# Interface substitutions in an antibody Fv designed against YqfC

A tyrosine on a β-strand was the most distinctive residue of the site on YqfC, a sporulation protein from Clostridia. In the starting model, two heavy-chain loops of an antibody Fv converged on it, making both nonpolar contacts and hydrogen bonds. All structures here were computed, and every statement about binding rests on calculation rather than experiment.

Target sequence: MRKMSAFLELPGEPAFREVQVILTGKRRAVIENYRNIQSYTREEILILTPSGRLVIRGKNLVIPCYTTLELCIRGQIENITLEEGNK

Starting Fv: VH: EVQLVQSGAEVKKPGSSVKVSCKASGGSFDLGAISWVRQAPGQGLEWMGVIVHEIGLLNYAQKFQGRVTITADESTSTAYMELSSLRSEDTAVYYCARGRDSNQFPTYLAYWGQGTLVTVSS VL: NFMLTQPHSVSESPGKTVTISCTRSSGSVGGLYAQWYQQRPGSAPTTVIYDNNKRLSGVPDRFSGSIDSSSNSASLTISGLKTEDEADYYCQSYDSSVRHLVFGGGTKLTVL

Backbone model:
């Protein structure tokens, strides 16, 4: 269940929550507040976020959970990069 | 280019299940991400769900959650859709379809199977 | 989540230009990305336009797609209309709030 501050929400302002990445060791990542998956391979998953992109690199990557609340990535995670949307 | 060939038409009784196959051929024989779409007689297109087998991703439309099972067998380049607890309103043509590129997340469809008519009648 | 609304039918004469609209319901966030599918009677759908304005290989250049952000809508335009263009046309977009593909109700194009 998300925390919300109802009296602080303004008209026309989307929910600007930052992407959240919760790592368990090197084998599991849980991503919250993502927008969608852009592209995928078993070595690289590109995730669209409110502020840009999240890039997860590794080996044997799979996505056993893809919901509106969270995205789960499992495998041998080697690198996680946060990229800004602007160049 | 990629061709999707589906199994033949089926006639089913209410309460039973149907399993439709979708075999990818041509090109690299890569199955890719396979979506399932149905169309009841005289009606529009209705998305049922998608499998992205390479990364183990499954996503079902809420309407079909609990009744639909989508699977894939990469060794035969074949996807399957099974719909259980059939009712007369499940009478429809069932299509498989995939996007143009195998590594892009499937937000659109490019190649369509020929369709499989499933008729549910007593 | 959102809905896509299309006119039920449109008609136009051969050689003319027709435009089919597709309007996304209000309250949706993010840009509209639209796809267009053609379905001739008795046949499977085929893809005409993806990513707003890109034609799938083999689609004639008389088919074009566009987006109007101010009206939250997409359009399919068919110029030089031919009798074989008589079909049902569906728009489609992706609703990230529910992770689903969403189809419009379809538009029957009659070429008279």
């Amino acid at each position: 269940m998300r925390k919300m501050s109802a009296f602080l929400e303004l008209p026309g302002e989307p929910a600007f929550r930052e992407v959240q990445v919760i790592l368990t060791g090197k084998r599991r990542a849980v991503i919250e507040n993502y927008r969608n998956i852009q592209s995928y391979t078993r070595e690289e998953i590109l995730i669209l976020t409110p502020s840009g992109r999240l890039v997860i690199r590794g080996k044997n990557l799979v996505i056993p959970c893809y919901t509106t609340l969270e995205l789960c990535i499992r495998g041998q995670i080697e690198n996680i990069t946060l990229e800004e949307g602007n160049k | 280019e990629v061709q999707l060939v589906q199994s033949g038409a089926e006639v089913k009784k209410p309460g039973s299940s149907v399993k439709v196959s979708c075999k990818a051929s041509g090109g690299s024989f890569d199955l890719g991400a396979i979506s399932w779409v149905r169309q009841a007689p005289g009606q529009g297109l209705e998305w049922m769900g998608v499998i992205v087998h390479e990364i183990g991703l499954l996503n079902y439309a809420q309407k079909f959650q609990g009744r639909v099972t989508i699977t894939a067998d990469e060794s035969t380049s074949t996807a399957y859709m099974e719909l259980s607890s059939l009712r007369s309103e499940d009478t429809a043509v069932y299509y498989c379809a995939r996007g143009r590129d195998s590594n892009q997340f499937p937000t659109y469809l490019a190649y369509w199977g020929q369709g499989t008519l499933v008729t549910v009648s007593s | 989540n959102f809905m896509l609304t299309q006119p039920h039918s449109v008609s136009e004469s051969p050689g003319k230009t027709v435009t089919i609209s597709c309007t996304r319901s209000s309250g949706s966030v993010g840009g509209l990305y639209a796809q267009w599918y053609q379905q001739r009677p008795g046949s499977a759908p085929t893809t005409v336009i993806y990513d707003n304005n890109k034609r799938l290989s083999g689609v004639p250049d008389r088919f074009s797609g566009s987006i109007d952000s101010s009206s939250n809508s997409a359009s399919l335009t068919i110029s030089g209309l031919k009798t074989e263009d008589e079909a049902d046309y569906y728009c489609q977009s992706y609703d990230s709030s529910v992770r689903h593909l969403v189809f419009g109700g379809g538009t029957k194009l009659t070429v008279l």

Binder residues carry the prefix H: for the heavy chain or L: for the light chain, and target residues carry none. Numbering is sequential along each chain and follows no antibody scheme.

The tyrosine, Tyr40, lay against H:Val52, H:Ile55 and H:Phe105 and was hydrogen bonded to the backbones of H:Ser102 and H:Asn103. Another target tyrosine, Tyr66, was met by H:Leu57, H:Asn59, H:Phe105, L:Tyr94 and L:Arg99. Each trial made one substitution in the parent sequence, meaning the best design up to that point.

## 1. H:P106L

As far as binding the target went, H:P106L was predicted to be strongly detrimental. H:Pro106, in CDR-H3, had no persistent contact with the target, yet the leucine variant could not be placed reliably. Proline restricts the backbone, so it may have shaped the loop that presented neighbouring H:Phe105 to Asn36, Ile37 and Gln38.

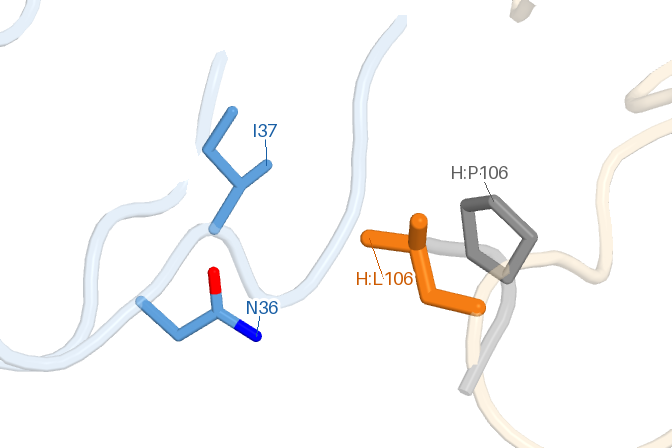
H:P106L laid onto the parent's pose near Asn36 and Ile37, with the old side chain in gray, the new one in orange and target residues in blue. Only one of the repeated predictions is pictured each time, with dashes for its possible hydrogen bonds; only those that persist from model to model count as bonds in the text.

## 2. L:R99I

The binder bearing L:R99I fell far short of the parent sequence in predicted binding. L:Arg99, in CDR-L3, had hydrogen bonded to Tyr34 and the backbone of Arg35 while resting against Tyr34, Tyr66 and Thr68. With isoleucine, no dependable complex emerged. A short, branched hydrocarbon has neither the reach nor the hydrogen-bond donors of arginine, which probably contributed to the loss.

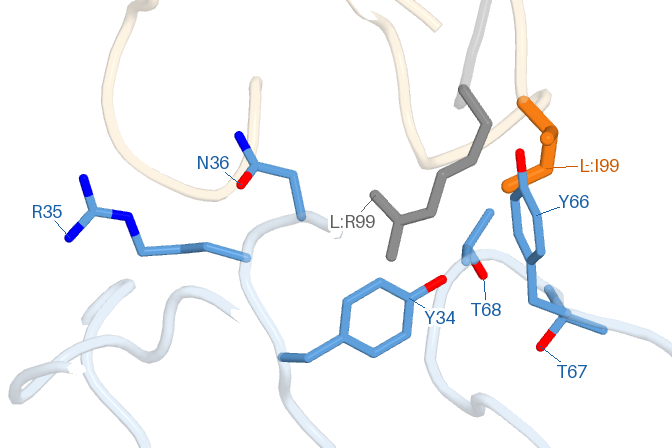
L:R99I with target residues Tyr34 to Asn36 and Tyr66 to Thr68.

## 3. H:L57Y

Against the target, the H:L57Y variant was predicted to perform far worse than the parent sequence. H:Leu57, in CDR-H2, had nestled against Ile63 and Tyr66, whereas the variant had no well-defined binding mode. A longer, rigid ring with a polar tip may have fitted poorly on this nonpolar patch. The starting design remained the parent.

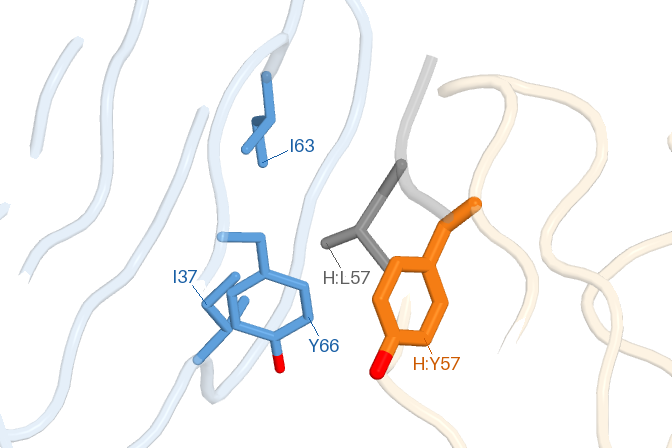
H:L57Y with target residues Ile37, Ile63 and Tyr66.

## 4. L:L56P

For predicted binding, L:L56P was highly beneficial. Neither leucine nor proline at this CDR-L2 position kept contact with the target. Elsewhere, however, L:Arg99 gained hydrogen bonds to the backbones of Tyr34 and Thr67. Proline may have stiffened its loop and subtly altered how the light chain sat, although the contacts did not establish such a link. The substitution was carried forward.

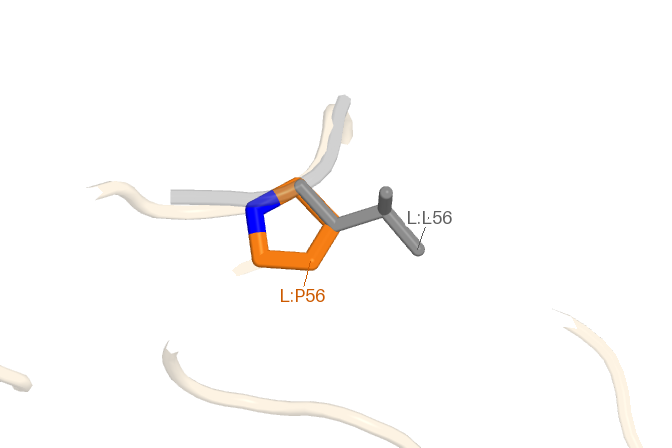
L:L56P, with no target residue close enough to be drawn.

## 5. H:S102H

The binder bearing H:S102H was predicted to underperform the new parent sequence. This CDR-H3 residue bonded to Tyr40 through its backbone, and histidine preserved that bond. L:Arg99 even gained a hydrogen bond to Tyr34, so the contacts did not explain the decline. Serine was retained.

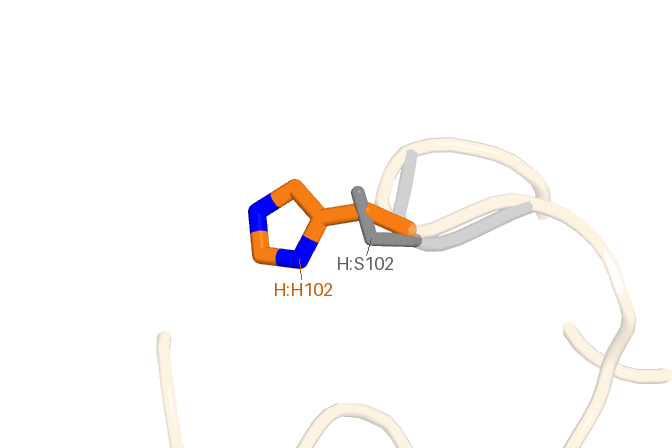
H:S102H, with no target residue within drawing range.

## 6. H:A33V

In the calculations, the H:A33V variant fared far worse against the target than the parent sequence. H:Ala33, in CDR-H1, had only grazed Tyr40, but with valine the Fv had no trustworthy placement. The added methyl groups plausibly crowded the tyrosine or the binder loops around it. A light contact need not mean that there is room to fill.

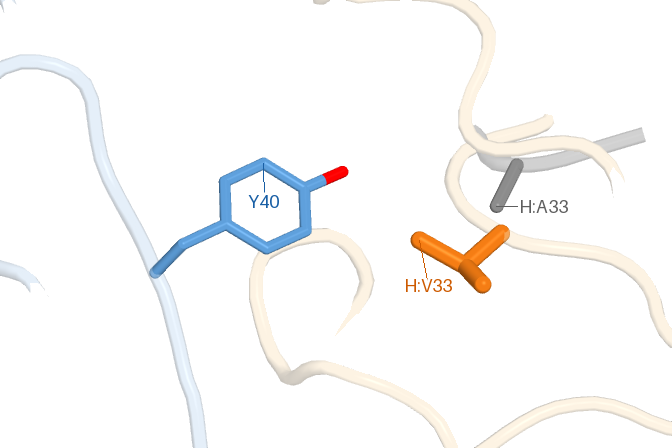
H:A33V beside target residue Tyr40.

## 7. H:V52A

H:V52A was strongly detrimental to modelled binding. H:Val52, in CDR-H2, had pressed against Tyr40, and trimming it to alanine left the complex without a reliable arrangement. Valine probably supplied part of the nonpolar surface on which the tyrosine rested. Together with the preceding trial, this suggested a close fit around Tyr40, sensitive to both added and removed bulk.

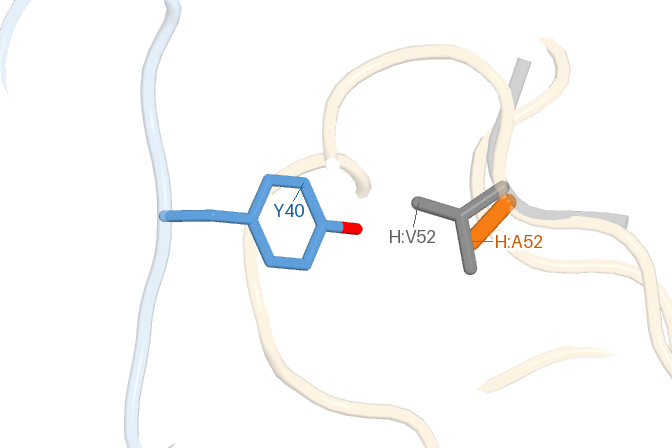
H:V52A laid onto the parent's pose, with target residue Tyr40.

## 8. H:F29S

The binder bearing H:F29S trailed the parent sequence in predicted binding. Neither residue at this CDR-H1 position made lasting contact with the target, so the interface offered no direct explanation. Phenylalanine here commonly anchors the loop within the heavy domain, and a small polar serine may have weakened that support.

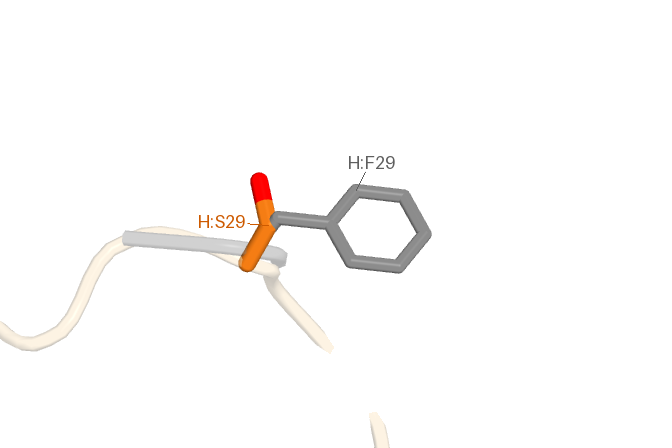
H:F29S, with no target residue near enough to appear.

## 9. L:R99L

Against the target, the L:R99L variant was computed to perform worse than the parent sequence. Arginine had hydrogen bonded to the backbones of Tyr34, Arg35 and Thr67 and lain against Tyr34, Tyr66 and Thr68. Leucine touched Tyr66, Thr67 and Thr68, but lost the hydrogen bonds and the contact with Tyr34. It apparently stood in for some of arginine's aliphatic stem while offering nothing in place of the guanidinium group, which is well suited to backbone carbonyls.

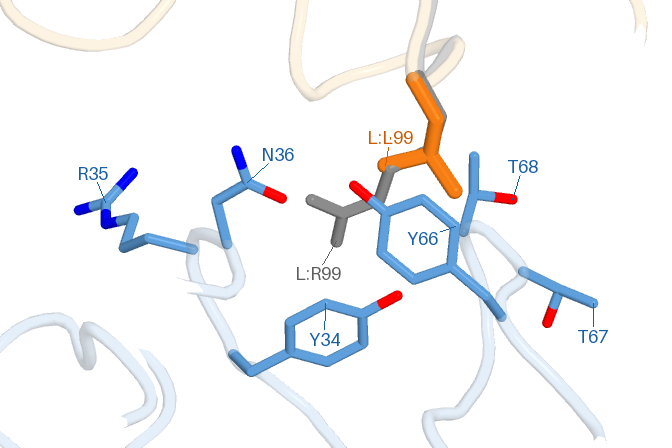
L:R99L among target residues including Tyr34, Arg35, Tyr66 and Thr68.

## 10. H:G56E

Where binding was concerned, H:G56E was predicted to be beneficial. H:Gly56, in CDR-H2, had only brushed Ile63 and Pro64, whereas glutamate settled against Val62. No salt bridge appeared, so the gain may have come from its methylene groups meeting a nonpolar neighbour, or from the reduced flexibility of a loop that had lost a glycine. H:G56E joined L:L56P in the parent sequence.

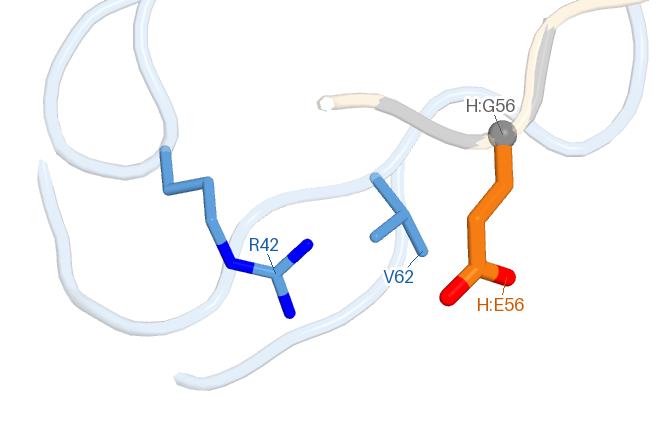
H:G56E with target residues Arg42 and Val62.

## 11. L:S97E

The binder bearing L:S97E underperformed the updated parent sequence in the predictions. Serine and glutamate at this CDR-L3 position both made only marginal contact with Thr68, leaving the cause unclear. One possibility was that a charge at the rim of the interface carried a cost without finding a partner.

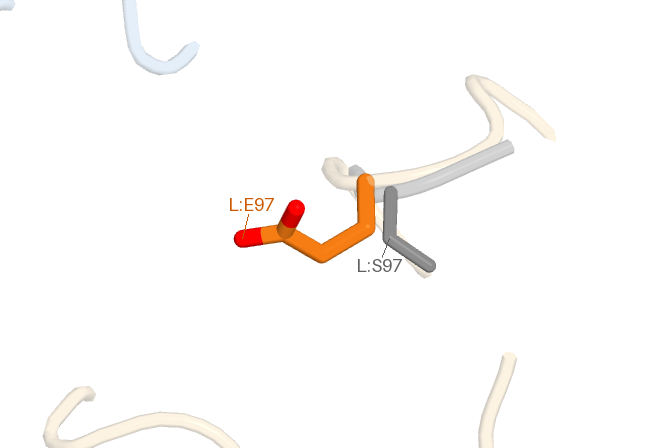
L:S97E, with no target residue close enough to be shown.

## 12. L:R99L with H:Glu56 present

Tried in this background, the L:R99L variant was again predicted to bind less well than the parent sequence. Leucine lay against Tyr66, Thr67 and Thr68 as before, giving up arginine's hydrogen bonds to the Tyr34 side chain and to the backbones of Tyr34, Arg35 and Thr67. H:Phe105 also lost its contact with Asn36. The repeated result supported the inference that nonpolar contact alone could not match arginine here.

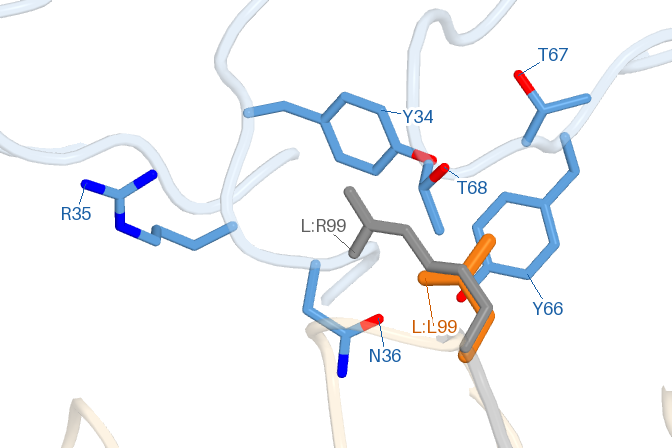
L:R99L with the target segments Tyr34 to Asn36 and Tyr66 to Thr68.

## 13. H:S102I

As far as predicted binding went, H:S102I was essentially neutral. The backbone hydrogen bond to Tyr40 persisted, and neighbouring H:Asn103 gained a bond to the backbone of that tyrosine. A contact made through the main chain can survive a change of side chain, and the tolerance of isoleucine suggested that bulk alone had not been the difficulty with histidine. With no clear gain, the parent sequence kept serine.

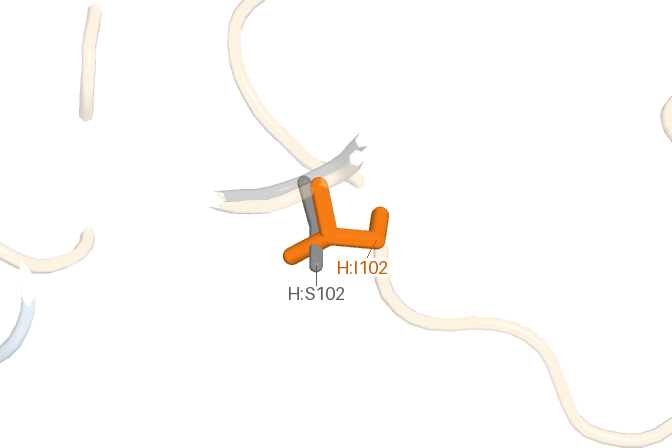
H:S102I, with no target residue near enough to be drawn.

## 14. H:E54W

The binder bearing H:E54W was predicted to underperform the parent sequence by a wide margin. H:Glu54, in CDR-H2, had lain against Arg42 and hydrogen bonded to it through its own backbone. Tryptophan lost that bond but spread across Tyr40, Thr41 and Arg42. In addition, H:Ile55 reached Val62, and the backbone of H:Gln104 bonded to Tyr40. The broader contact apparently failed to compensate for the lost bond, or for the removal of a negative charge beside the target's arginine.

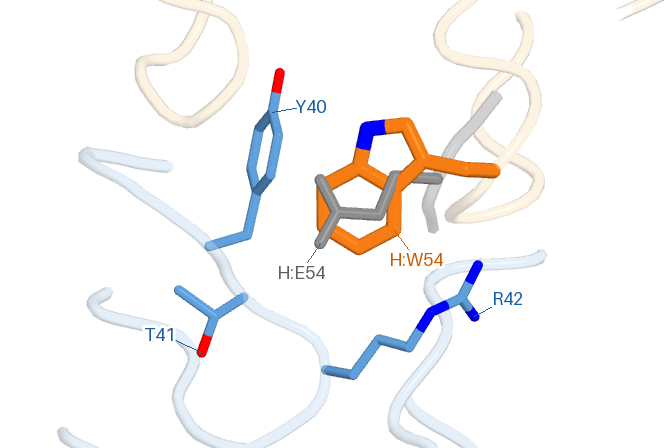
H:E54W with target residues Tyr40, Thr41 and Arg42.

## 15. H:L57F

Against the target, the H:L57F variant did far worse than the parent sequence in the predictions. Leucine had fitted against Ile63 and Tyr66, while phenylalanine, like tyrosine earlier, yielded no credible docked arrangement. Because phenylalanine lacks the hydroxyl, the size and flat shape of the ring were the likelier cause of both results.

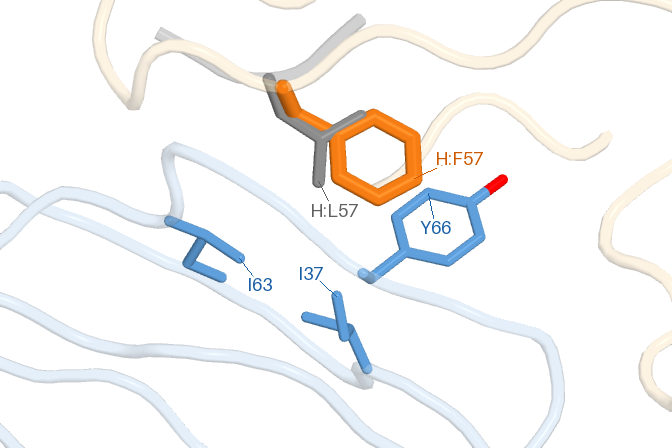
H:L57F beside target residues Ile37, Ile63 and Tyr66.

## The final design and what the target favored

The best design carried L:L56P and H:G56E. It was predicted to bind far better than the starting Fv, although its interface was modelled with only moderate confidence.

Final Fv: VH: EVQLVQSGAEVKKPGSSVKVSCKASGGSFDLGAISWVRQAPGQGLEWMGVIVHEIELLNYAQKFQGRVTITADESTSTAYMELSSLRSEDTAVYYCARGRDSNQFPTYLAYWGQGTLVTVSS VL: NFMLTQPHSVSESPGKTVTISCTRSSGSVGGLYAQWYQQRPGSAPTTVIYDNNKRPSGVPDRFSGSIDSSSNSASLTISGLKTEDEADYYCQSYDSSVRHLVFGGGTKLTVL

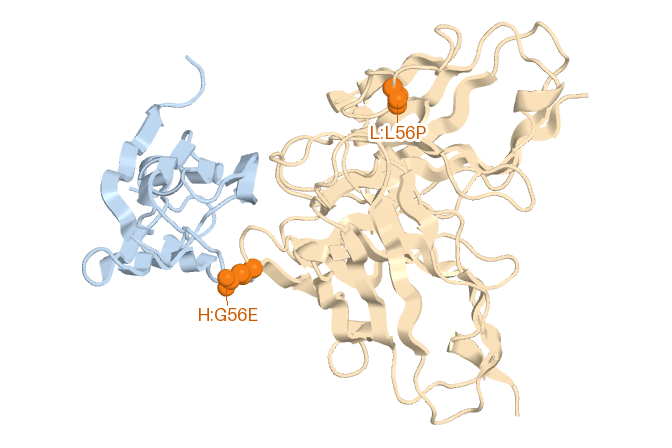
The whole final complex, with the target in pale blue, the binder in pale orange and the side chains introduced by L:L56P and H:G56E as orange spheres.

The predictions favored a binder that fitted closely around Tyr40 and Tyr66 while hydrogen bonding to the target's backbone. H:Ile55, H:Asn103 and H:Phe105 paired their main chains with those of Ile63, Tyr40 and Gln38, respectively, and H:Asn59, H:Phe105 and L:Tyr94 engaged Tyr66. These positions were not varied, so their side-chain preferences remained untested.

Among the residues tried, the models preferred aliphatic side chains of the matching size at the centre: alanine at H:33 and valine at H:52 beside Tyr40, and leucine at H:57 against Ile63 and Tyr66. Around them, they favored long charged residues: arginine at L:99 to reach the backbones of Tyr34, Arg35 and Thr67, glutamate at H:54 beside Arg42, and glutamate at H:56 against Val62. Away from direct contact, they favored prolines at H:106 and L:56 and phenylalanine at H:29, probably as supports for loop shape.

The predictions argued against aromatic rings at H:57, tryptophan at H:54, enlarging H:33, shrinking H:52 and exchanging L:Arg99 for a hydrocarbon side chain. Histidine at H:102 and glutamate at L:97 were also disfavored, although H:102 tolerated isoleucine.